Biochemist: The target is a TIGR04452 family lipoprotein from Leptospira: MKHKIKIILFTIFINYCSITGYEGEKGSEVKKSLSELLISLALADNNTESNLIIVNIFLNRIEDKTYYREDPVADCKKRISYLFLRILDSNFTFQINCNLKAKGYFN

The starting nanobody, numbered sequentially along its chain, is: EVQLVESGGGLVQPGRSLTLSCAASGFTVSTYPTGWYRQAPGKQRELVAAIFQEVSEYADSVKGRFTISRDNAKNSIYLQMNSLRPEDTALYYCAARSAASREFQYWGQGTQVTVSS

Predicted starting complex, target first:
């Protein structure tokens, strides 16, 4: 019974730290979510092979254990989503135009 | 089975407003690029507006007058058409495609919009 109380308190503490102390998106999660979007876009475009090289170069710049600021990540996803809407445009150019920012320790 | 059902078309006077609705079934509108196309008699079908995730895009001829939106709870997309002109007269189609496809695969039957004095 005391063991269950300690587990509950530990779980509450972990959730509290996640809310107050570690705001931001972990690079492994950012990479996963951007990868899903970017690979789908690359498969839909005619230049799949060269586009996948561009995707790989971009994703490799994201560090798995680093935390990234949420607003630049959301902006990046928005920019990629626009490419999905423009893929049928005759002037479409596959381009990843994202400026991700690692979260500072005190910011 | 994927279905797209348009409604809200009709005859309106120039300068008035109209709202088109598209009810989707068989897929979730938030996960697919979706949009509105139109085709006037003797013309090619053209994109009017599209929406995906948090972004939307418009044909230049309707920018500032038309607004696309999505209601995830109703699994529907809408086209608000303001300041209508006779050249907006067309059959309006709701369409959807998978994210990994270049082409819209799913089409509704269309709803007629006629803008005339």
């Amino acid at each position: 019974m005391k063991h269950k109380i300690k587990i509950i308190l530990f779980t509450i503490f972990i959730n509290y730290c996640s809310i107050t102390g570690y705001e931001g998106e972990k690079g492994s999660e950012v990479k996963k979510s951007l990868s899903e979007l970017l690979i789908s876009l690359a498969l839909a475009d005619n230049n799949t092979e060269s586009n996948l090289i561009i995707v790989n170069i971009f994703l490799n710049r994201i560090e798995d254990k680093t935390y990234y600021r949420e607003d630049p990540v959301a902006d990046c996803k928005k920019r990629i989503s626009y490419l999905f809407l423009r893929i049928l445009d005759s002037n479409f150019t596959f381009q990843i135009n994202c400026n991700l920012k690692a979260k500072g320790y005190f910011n | 089975e994927v279905q797209l059902v348009e409604s809200g078309g009709g005859l309106v006077q120039p300068g008035r407003s109209l709202t088109l609705s598209c009810a989707a079934s068989g897929f979730t509108v938030s996960t697919y690029p979706t949009g509105w196309y139109r085709q006037a008699p003797g013309k090619q079908r053209e994109l009017v507006a599209a929406i995906f995730q948090e972004v939307s895009e418009y044909a230049d001829s309707v920018k500032g007058r038309f607004t696309i939106s999505r209601d995830n709870a109703k699994n529907s997309i809408y086209l608000q058409m303001n300041s209508l002109r006779p050249e907006d007269t067309a059959l309006y189609y709701c369409a959807a495609r998978s994210a990994a496809s270049r082409e819209f695969q799913y089409w509704g039957q269309g709803t007629q919009v006629t803008v005339s004095s």

Every effect on binding described here comes from computed structures and their computed assessment, not from measurement.

What does Ala99Leu do in the binder's CDR3?

Structural biologist: Ala99 rests against the target's Phe84. The swap is expected to help, and this variant becomes the baseline. Leucine keeps the same partner and probably covers more of its aromatic ring. Nearby, the binder's Arg102 replaces Phe104 against target Leu88.

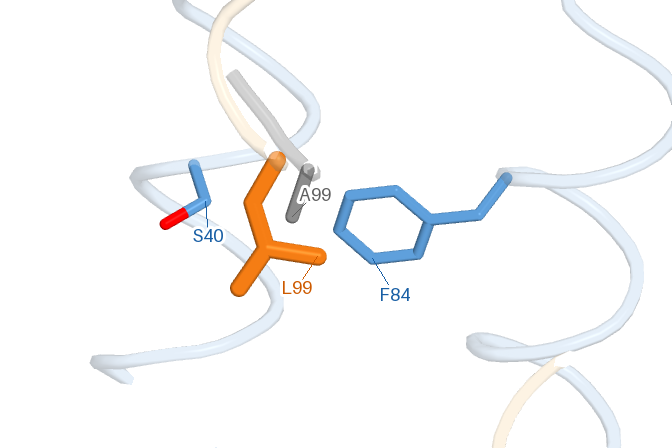
Ala99Leu beside target Ser40 and Phe84, with the old side chain gray, the new one orange and target residues blue. Here and below, any dashes link polar atoms that lie close in one sampled model; the text counts only contacts that most of the models share.

Biochemist: What about Ala100Pro, next door?

Structural biologist: Ala100 only grazes the target's Ser40, Leu43 and Ala44. Predicted binding is greatly reduced. Proline brushes just the last two, and contacts from binder Glu57 to target Arg86 and from binder Arg102 to target Leu88 disappear. Its rigid backbone may fit poorly with the loop's present sequence.

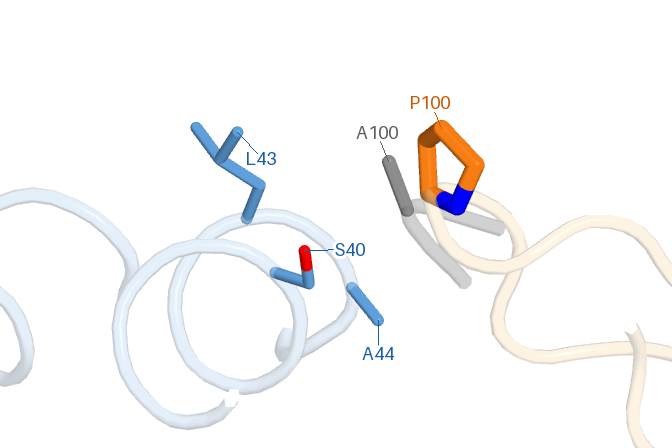
Ala100Pro near target Ser40, Leu43 and Ala44.

Biochemist: How does Pro33Val/Glu57Lys fare?

Structural biologist: Pro33, in CDR1, lightly touches target Phe84 and Leu85. Glu57, in CDR2, lies against target Tyr82, Leu85 and Arg86, forming a salt bridge with the arginine. This variant is predicted to bind more tightly, so both swaps are carried forward. Val33 remains a marginal contact, while Lys57 keeps Tyr82 and Leu85 and pairs with target Asp89. Binder Phe104 also takes back Leu88 from Arg102. The new charge pair is a plausible cause, though the two swaps cannot be separated here.

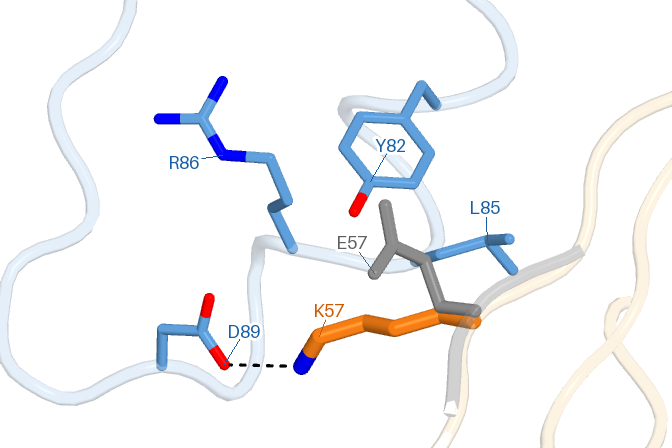
Glu57Lys among target Tyr82, Leu85, Arg86 and Asp89.

Biochemist: And Arg102Lys in CDR3?

Structural biologist: Arg102 makes a salt bridge with target Asp45 and a hydrogen bond to the backbone of target Ile87. Predicted binding is essentially unchanged, and the baseline keeps arginine. Lysine retains the positive charge but simply leans on Ile87. The contacts do not explain why losing both polar links costs so little.

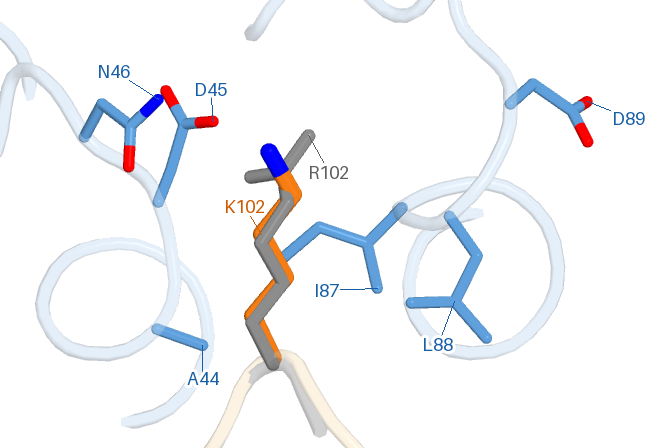
Arg102Lys with target residues including Asp45 and Ile87.

Biochemist: What happens with Gln53Glu in CDR2?

Structural biologist: Gln53 sits against the target's Ser81. The swap is expected neither to help nor to hurt appreciably, so it is left out. Glutamate has nearly the same shape and holds the same contact, suggesting that shape matters more than charge here.

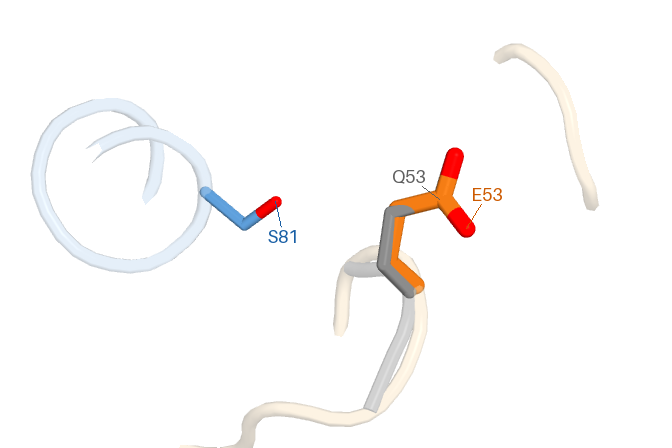
Gln53Glu next to target Ser81.

Biochemist: Staying in that loop, what about Phe52Leu/Val55Leu?

Structural biologist: Phe52 contacts target Leu37, Ser81, Phe84 and Leu85, and Val55 contacts target Lys78, Ser81, Tyr82 and Leu85. The variant is expected to be a weaker binder. Leu52 loses Leu37, while Leu55 keeps only Ser81 and Tyr82, so the leucines probably match this surface less well.

Contacts shift elsewhere too. Binder Arg97 moves its hydrogen bond from the backbone of target Phe84 to that of Ala44, binder Arg102 trades its polar links for contact with Ala44, and framework Leu47 meets target Leu88. Neither swap can be blamed individually.

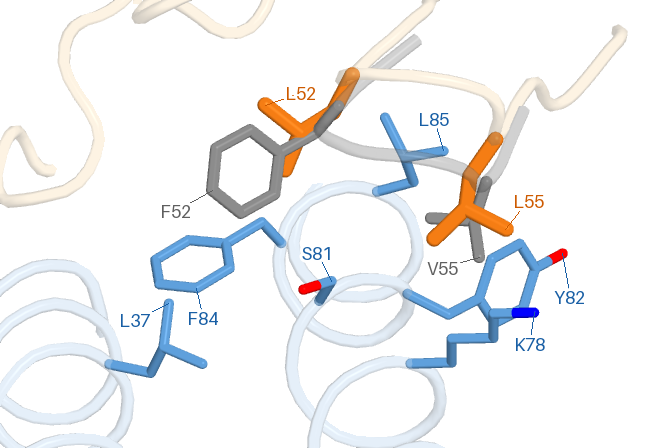
Phe52Leu/Val55Leu facing target Leu37, Lys78, Ser81, Tyr82, Phe84 and Leu85.

Biochemist: What does Lys57Met do?

Structural biologist: Lys57 lies along target Tyr82 and Leu85 and bridges to Asp89. Replacing it is expected to hurt. Methionine touches target Leu85 and Arg86 but has no charge to offer Asp89. That suggests the lysine contributes through its charged tip, beyond being a long, flexible side chain.

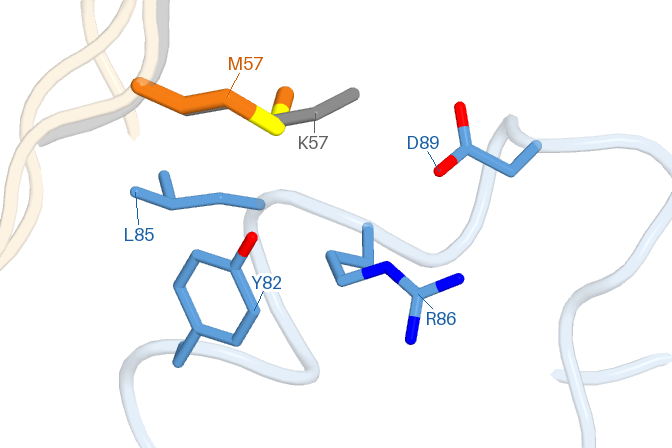
Lys57Met beside target Tyr82, Leu85, Arg86 and Asp89.

Biochemist: How about Val33Phe/Ser101Ile, spanning CDR1 and CDR3?

Structural biologist: Val33 skims target Phe84 and Leu85, and Ser101 just reaches target Ala44. This variant is predicted to bind far more weakly. It cannot be placed reliably on the target, so its contacts are unknown. Extra bulk at either position might crowd the interface.

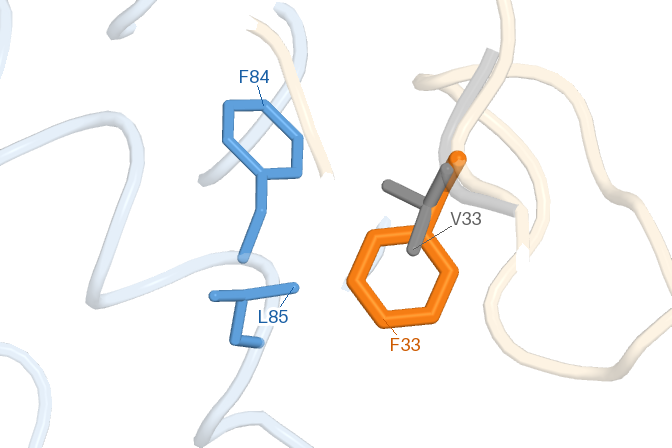
Val33Phe with target Phe84 and Leu85.

Biochemist: What comes of Arg97Asn/Leu99Asp/Ala100Ser/Ser101Gly, all in CDR3?

Structural biologist: Arg97 hydrogen-bonds to the backbone of target Phe84, and Leu99 rests on that same residue. Ala100 and Ser101 lightly touch the target helix bearing Ala44. Predicted binding is sharply reduced, and no trustworthy arrangement of the complex emerges. Shortening the arginine, putting a charge beside an aromatic ring and loosening the loop with glycine could each contribute.

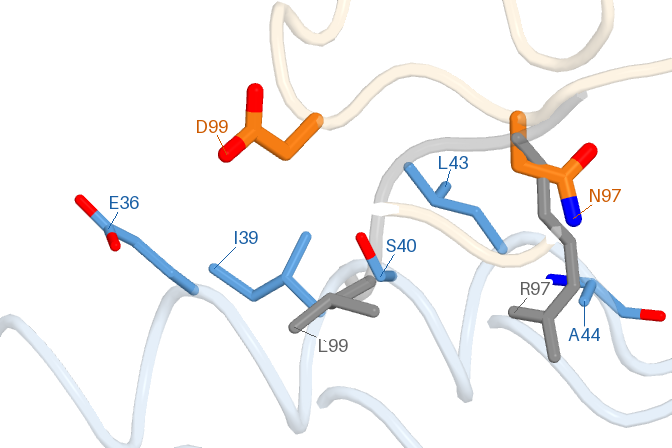
Arg97Asn/Leu99Asp, with the old binder laid onto the new pose, near target Glu36, Ile39, Ser40, Leu43 and Ala44.

Biochemist: And Ile51Asp/Arg102Asp?

Structural biologist: Ile51, in CDR2, makes glancing contact with target Leu85, while Arg102 holds target Asp45 and the Ile87 backbone. The pair is expected to hurt badly. Asp51 stays peripheral, and Asp102 loses both links, merely brushing target Ala44 and Asn46. A new hydrogen bond from binder Gln53 to target Ser81 and contact between binder Arg97 and target Leu88 do not compensate. Asp45 may repel Asp102, and a charge at position 51 may disturb the nanobody's own packing.

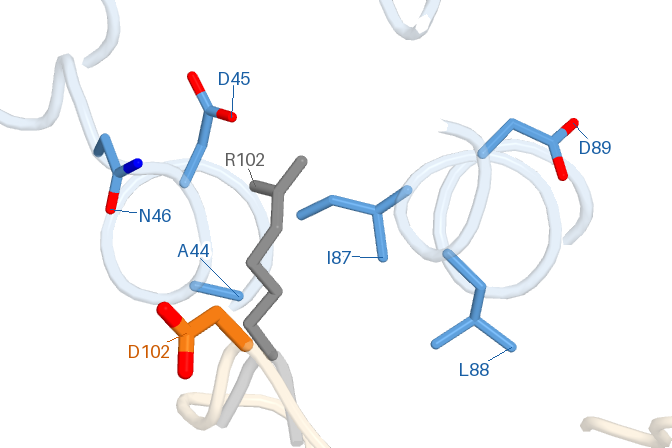
Arg102Asp near target Ala44, Asp45, Asn46 and Ile87.

Biochemist: What about Val33Leu/Phe52Leu/Glu54Tyr/Ala100Ser?

Structural biologist: Phe52 lies against target Leu37, Ser81, Phe84 and Leu85, and Glu54 against target Lys78, while Val33 and Ala100 make only faint contacts. This is expected to be a much weaker binder. Its position on the target is too uncertain to read contacts from. Losing the aromatic ring, or the negative charge beside Lys78, might matter, but no swap is isolated.

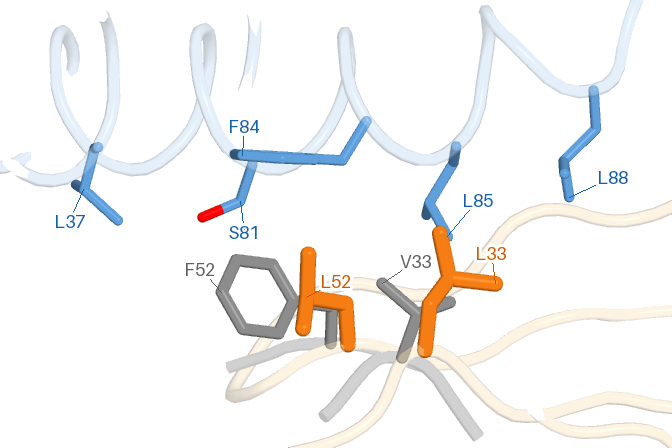
Val33Leu/Phe52Leu with target Leu37, Ser81, Phe84, Leu85 and Leu88.

Biochemist: How does Gln53Leu compare with the baseline?

Structural biologist: Gln53 has target Ser81 as its partner, and with leucine, predicted binding is reduced. Leu53 only grazes target Leu37 and Ser81, and the binder's neighboring Phe52 loses target Leu85. A longer, polar side chain seems better suited to the serine than a branched, hydrophobic one.

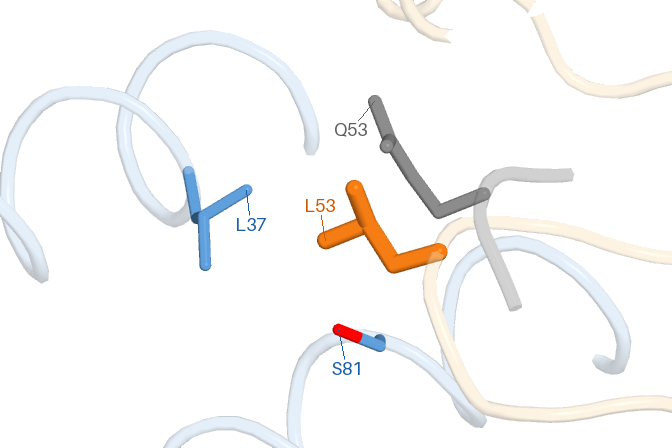
Gln53Leu beside target Leu37 and Ser81.

Biochemist: What does Gln53Glu/Ala100Pro/Arg102Lys/Gln105Glu give?

Structural biologist: Gln53 contacts target Ser81, Ala100 skims target Ser40, Leu43 and Ala44, and Arg102 links to target Asp45 and Ile87. Gln105, in CDR3, has no lasting target contact. Predicted binding is improved, and all four swaps enter the baseline.

Glu53 keeps Ser81, and Glu105 still has no steady partner. Pro100 now settles against Ser40 and Leu43. Lys102 rests on Ala44 and hydrogen-bonds to target Thr48 and the backbones of Leu43 and Asp45. Binder Arg97 switches its backbone hydrogen bond from target Phe84 to Ala44 and joins framework Leu47 against target Leu88, while binder Phe52 loses target Leu37.

Proline alone is expected to hurt greatly in an earlier baseline, and lysine alone to change little, so the swaps may cooperate to seat CDR3 differently.

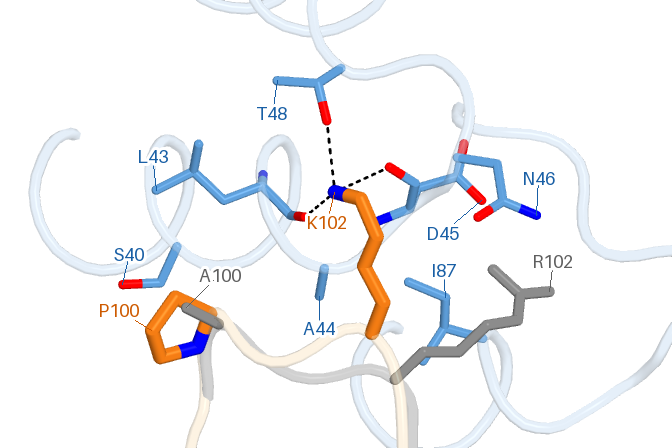
Ala100Pro/Arg102Lys with target residues including Ser40, Leu43, Ala44, Asp45 and Thr48.

Biochemist: From there, what about Val33Ile/Ser56Thr?

Structural biologist: Val33 brushes target Phe84, Leu85 and Leu88, and Ser56, in CDR2, brushes target Tyr82 and Leu85. The variant is predicted to bind much more weakly. Ile33 makes firmer contact with Phe84 and Thr56 remains marginal, but binder Arg97 loses its hydrogen bond to target Ala44. Added bulk may nudge the loops out of place, though these modest changes do not fully explain so large a drop.

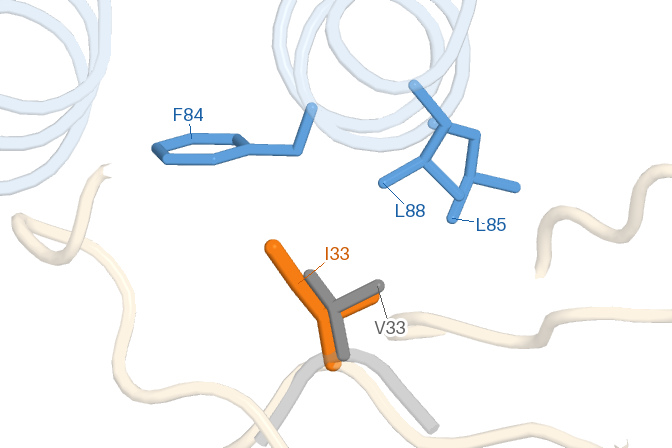
Val33Ile near target Phe84, Leu85 and Leu88.

Biochemist: What does Lys102Arg do in this baseline?

Structural biologist: Lys102 engages the target's Leu43, Ala44, Asp45 and Thr48. Restoring arginine is expected to hurt. It recovers the Asp45 salt bridge and the bond to target Ile87's backbone, and touches target Leu88, but lysine's hydrogen bonds are gone. Binder Arg97 returns from Ala44 to target Phe84, binder Phe52 regains target Leu37, and framework Leu47 leaves Leu88. This single swap isolates a predicted advantage for lysine in this setting, perhaps because its compact tip fits among the nearby oxygens once Pro100 is present.

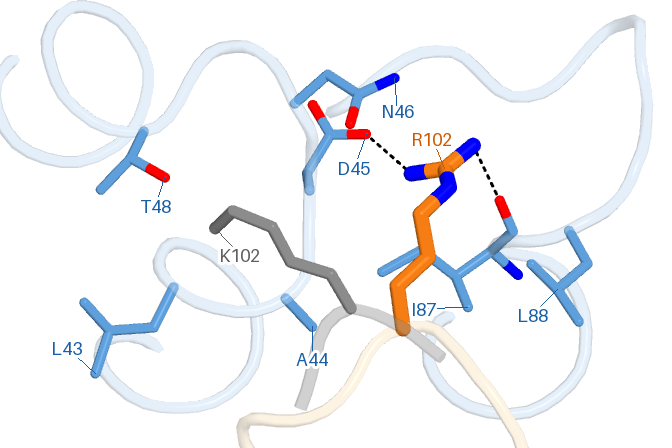
Lys102Arg among target Leu43, Ala44, Asp45, Thr48, Ile87 and Leu88.

Biochemist: And Phe52Ile?

Structural biologist: Phe52 sits on the target's Ser81, Phe84 and Leu85. Predicted binding is greatly reduced. Isoleucine reaches the same residues, although binder Glu53 loses Ser81. A broad, flat ring probably fills this patch in a way that a smaller, branched side chain cannot.

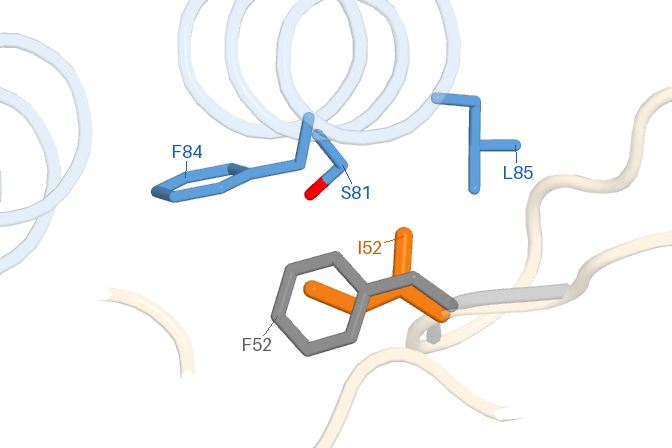
Phe52Ile against target Ser81, Phe84 and Leu85.

Biochemist: Which design comes out best overall?

Structural biologist: The one carrying Pro33Val/Gln53Glu/Glu57Lys/Ala99Leu/Ala100Pro/Arg102Lys/Gln105Glu. It is expected to be a much stronger binder than the starting nanobody, and its interface is predicted with confidence. Its sequence is: EVQLVESGGGLVQPGRSLTLSCAASGFTVSTYVTGWYRQAPGKQRELVAAIFEEVSKYADSVKGRFTISRDNAKNSIYLQMNSLRPEDTALYYCAARSLPSKEFEYWGQGTQVTVSS

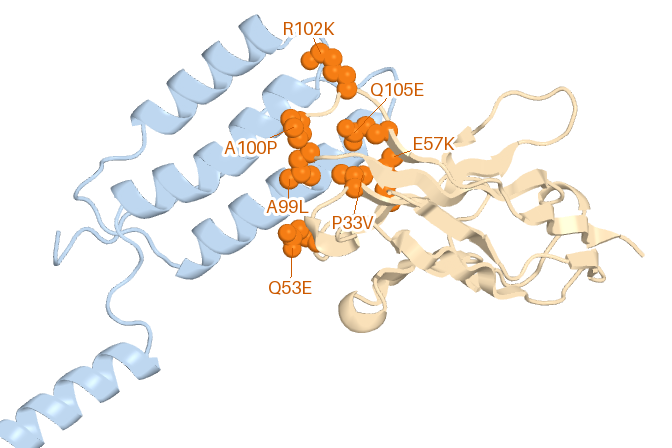
The whole final complex, with the target pale blue, the binder pale orange and side chains that differ from the start as orange spheres.

Biochemist: So what does this target want from a binder?

Structural biologist: The predictions favor close-fitting hydrophobic cover over the target helix from Lys78 to Leu88. On the binder, that means aromatic Phe52, compact Val55, Leu99 against target Phe84, and Leu47 and Phe104 around target Leu88. At the edges, they favor glutamine or glutamate at 53 and a positive lysine at 57 facing target Asp89, with Glu54 retained beside target Lys78.

Along the target's stretch from Ser40 to Thr48, they favor a CDR3 combination: Arg97 bonding to the backbone, Pro100 nestled against the helix and Lys102 donating hydrogen bonds.

They disfavor proline at 100 on its own, an aliphatic replacement for Phe52, leucine at 53 and methionine at 57. Residues larger than valine at 33 and aspartate at 51, 99 or 102 also look unfavorable, although those appear only alongside other swaps.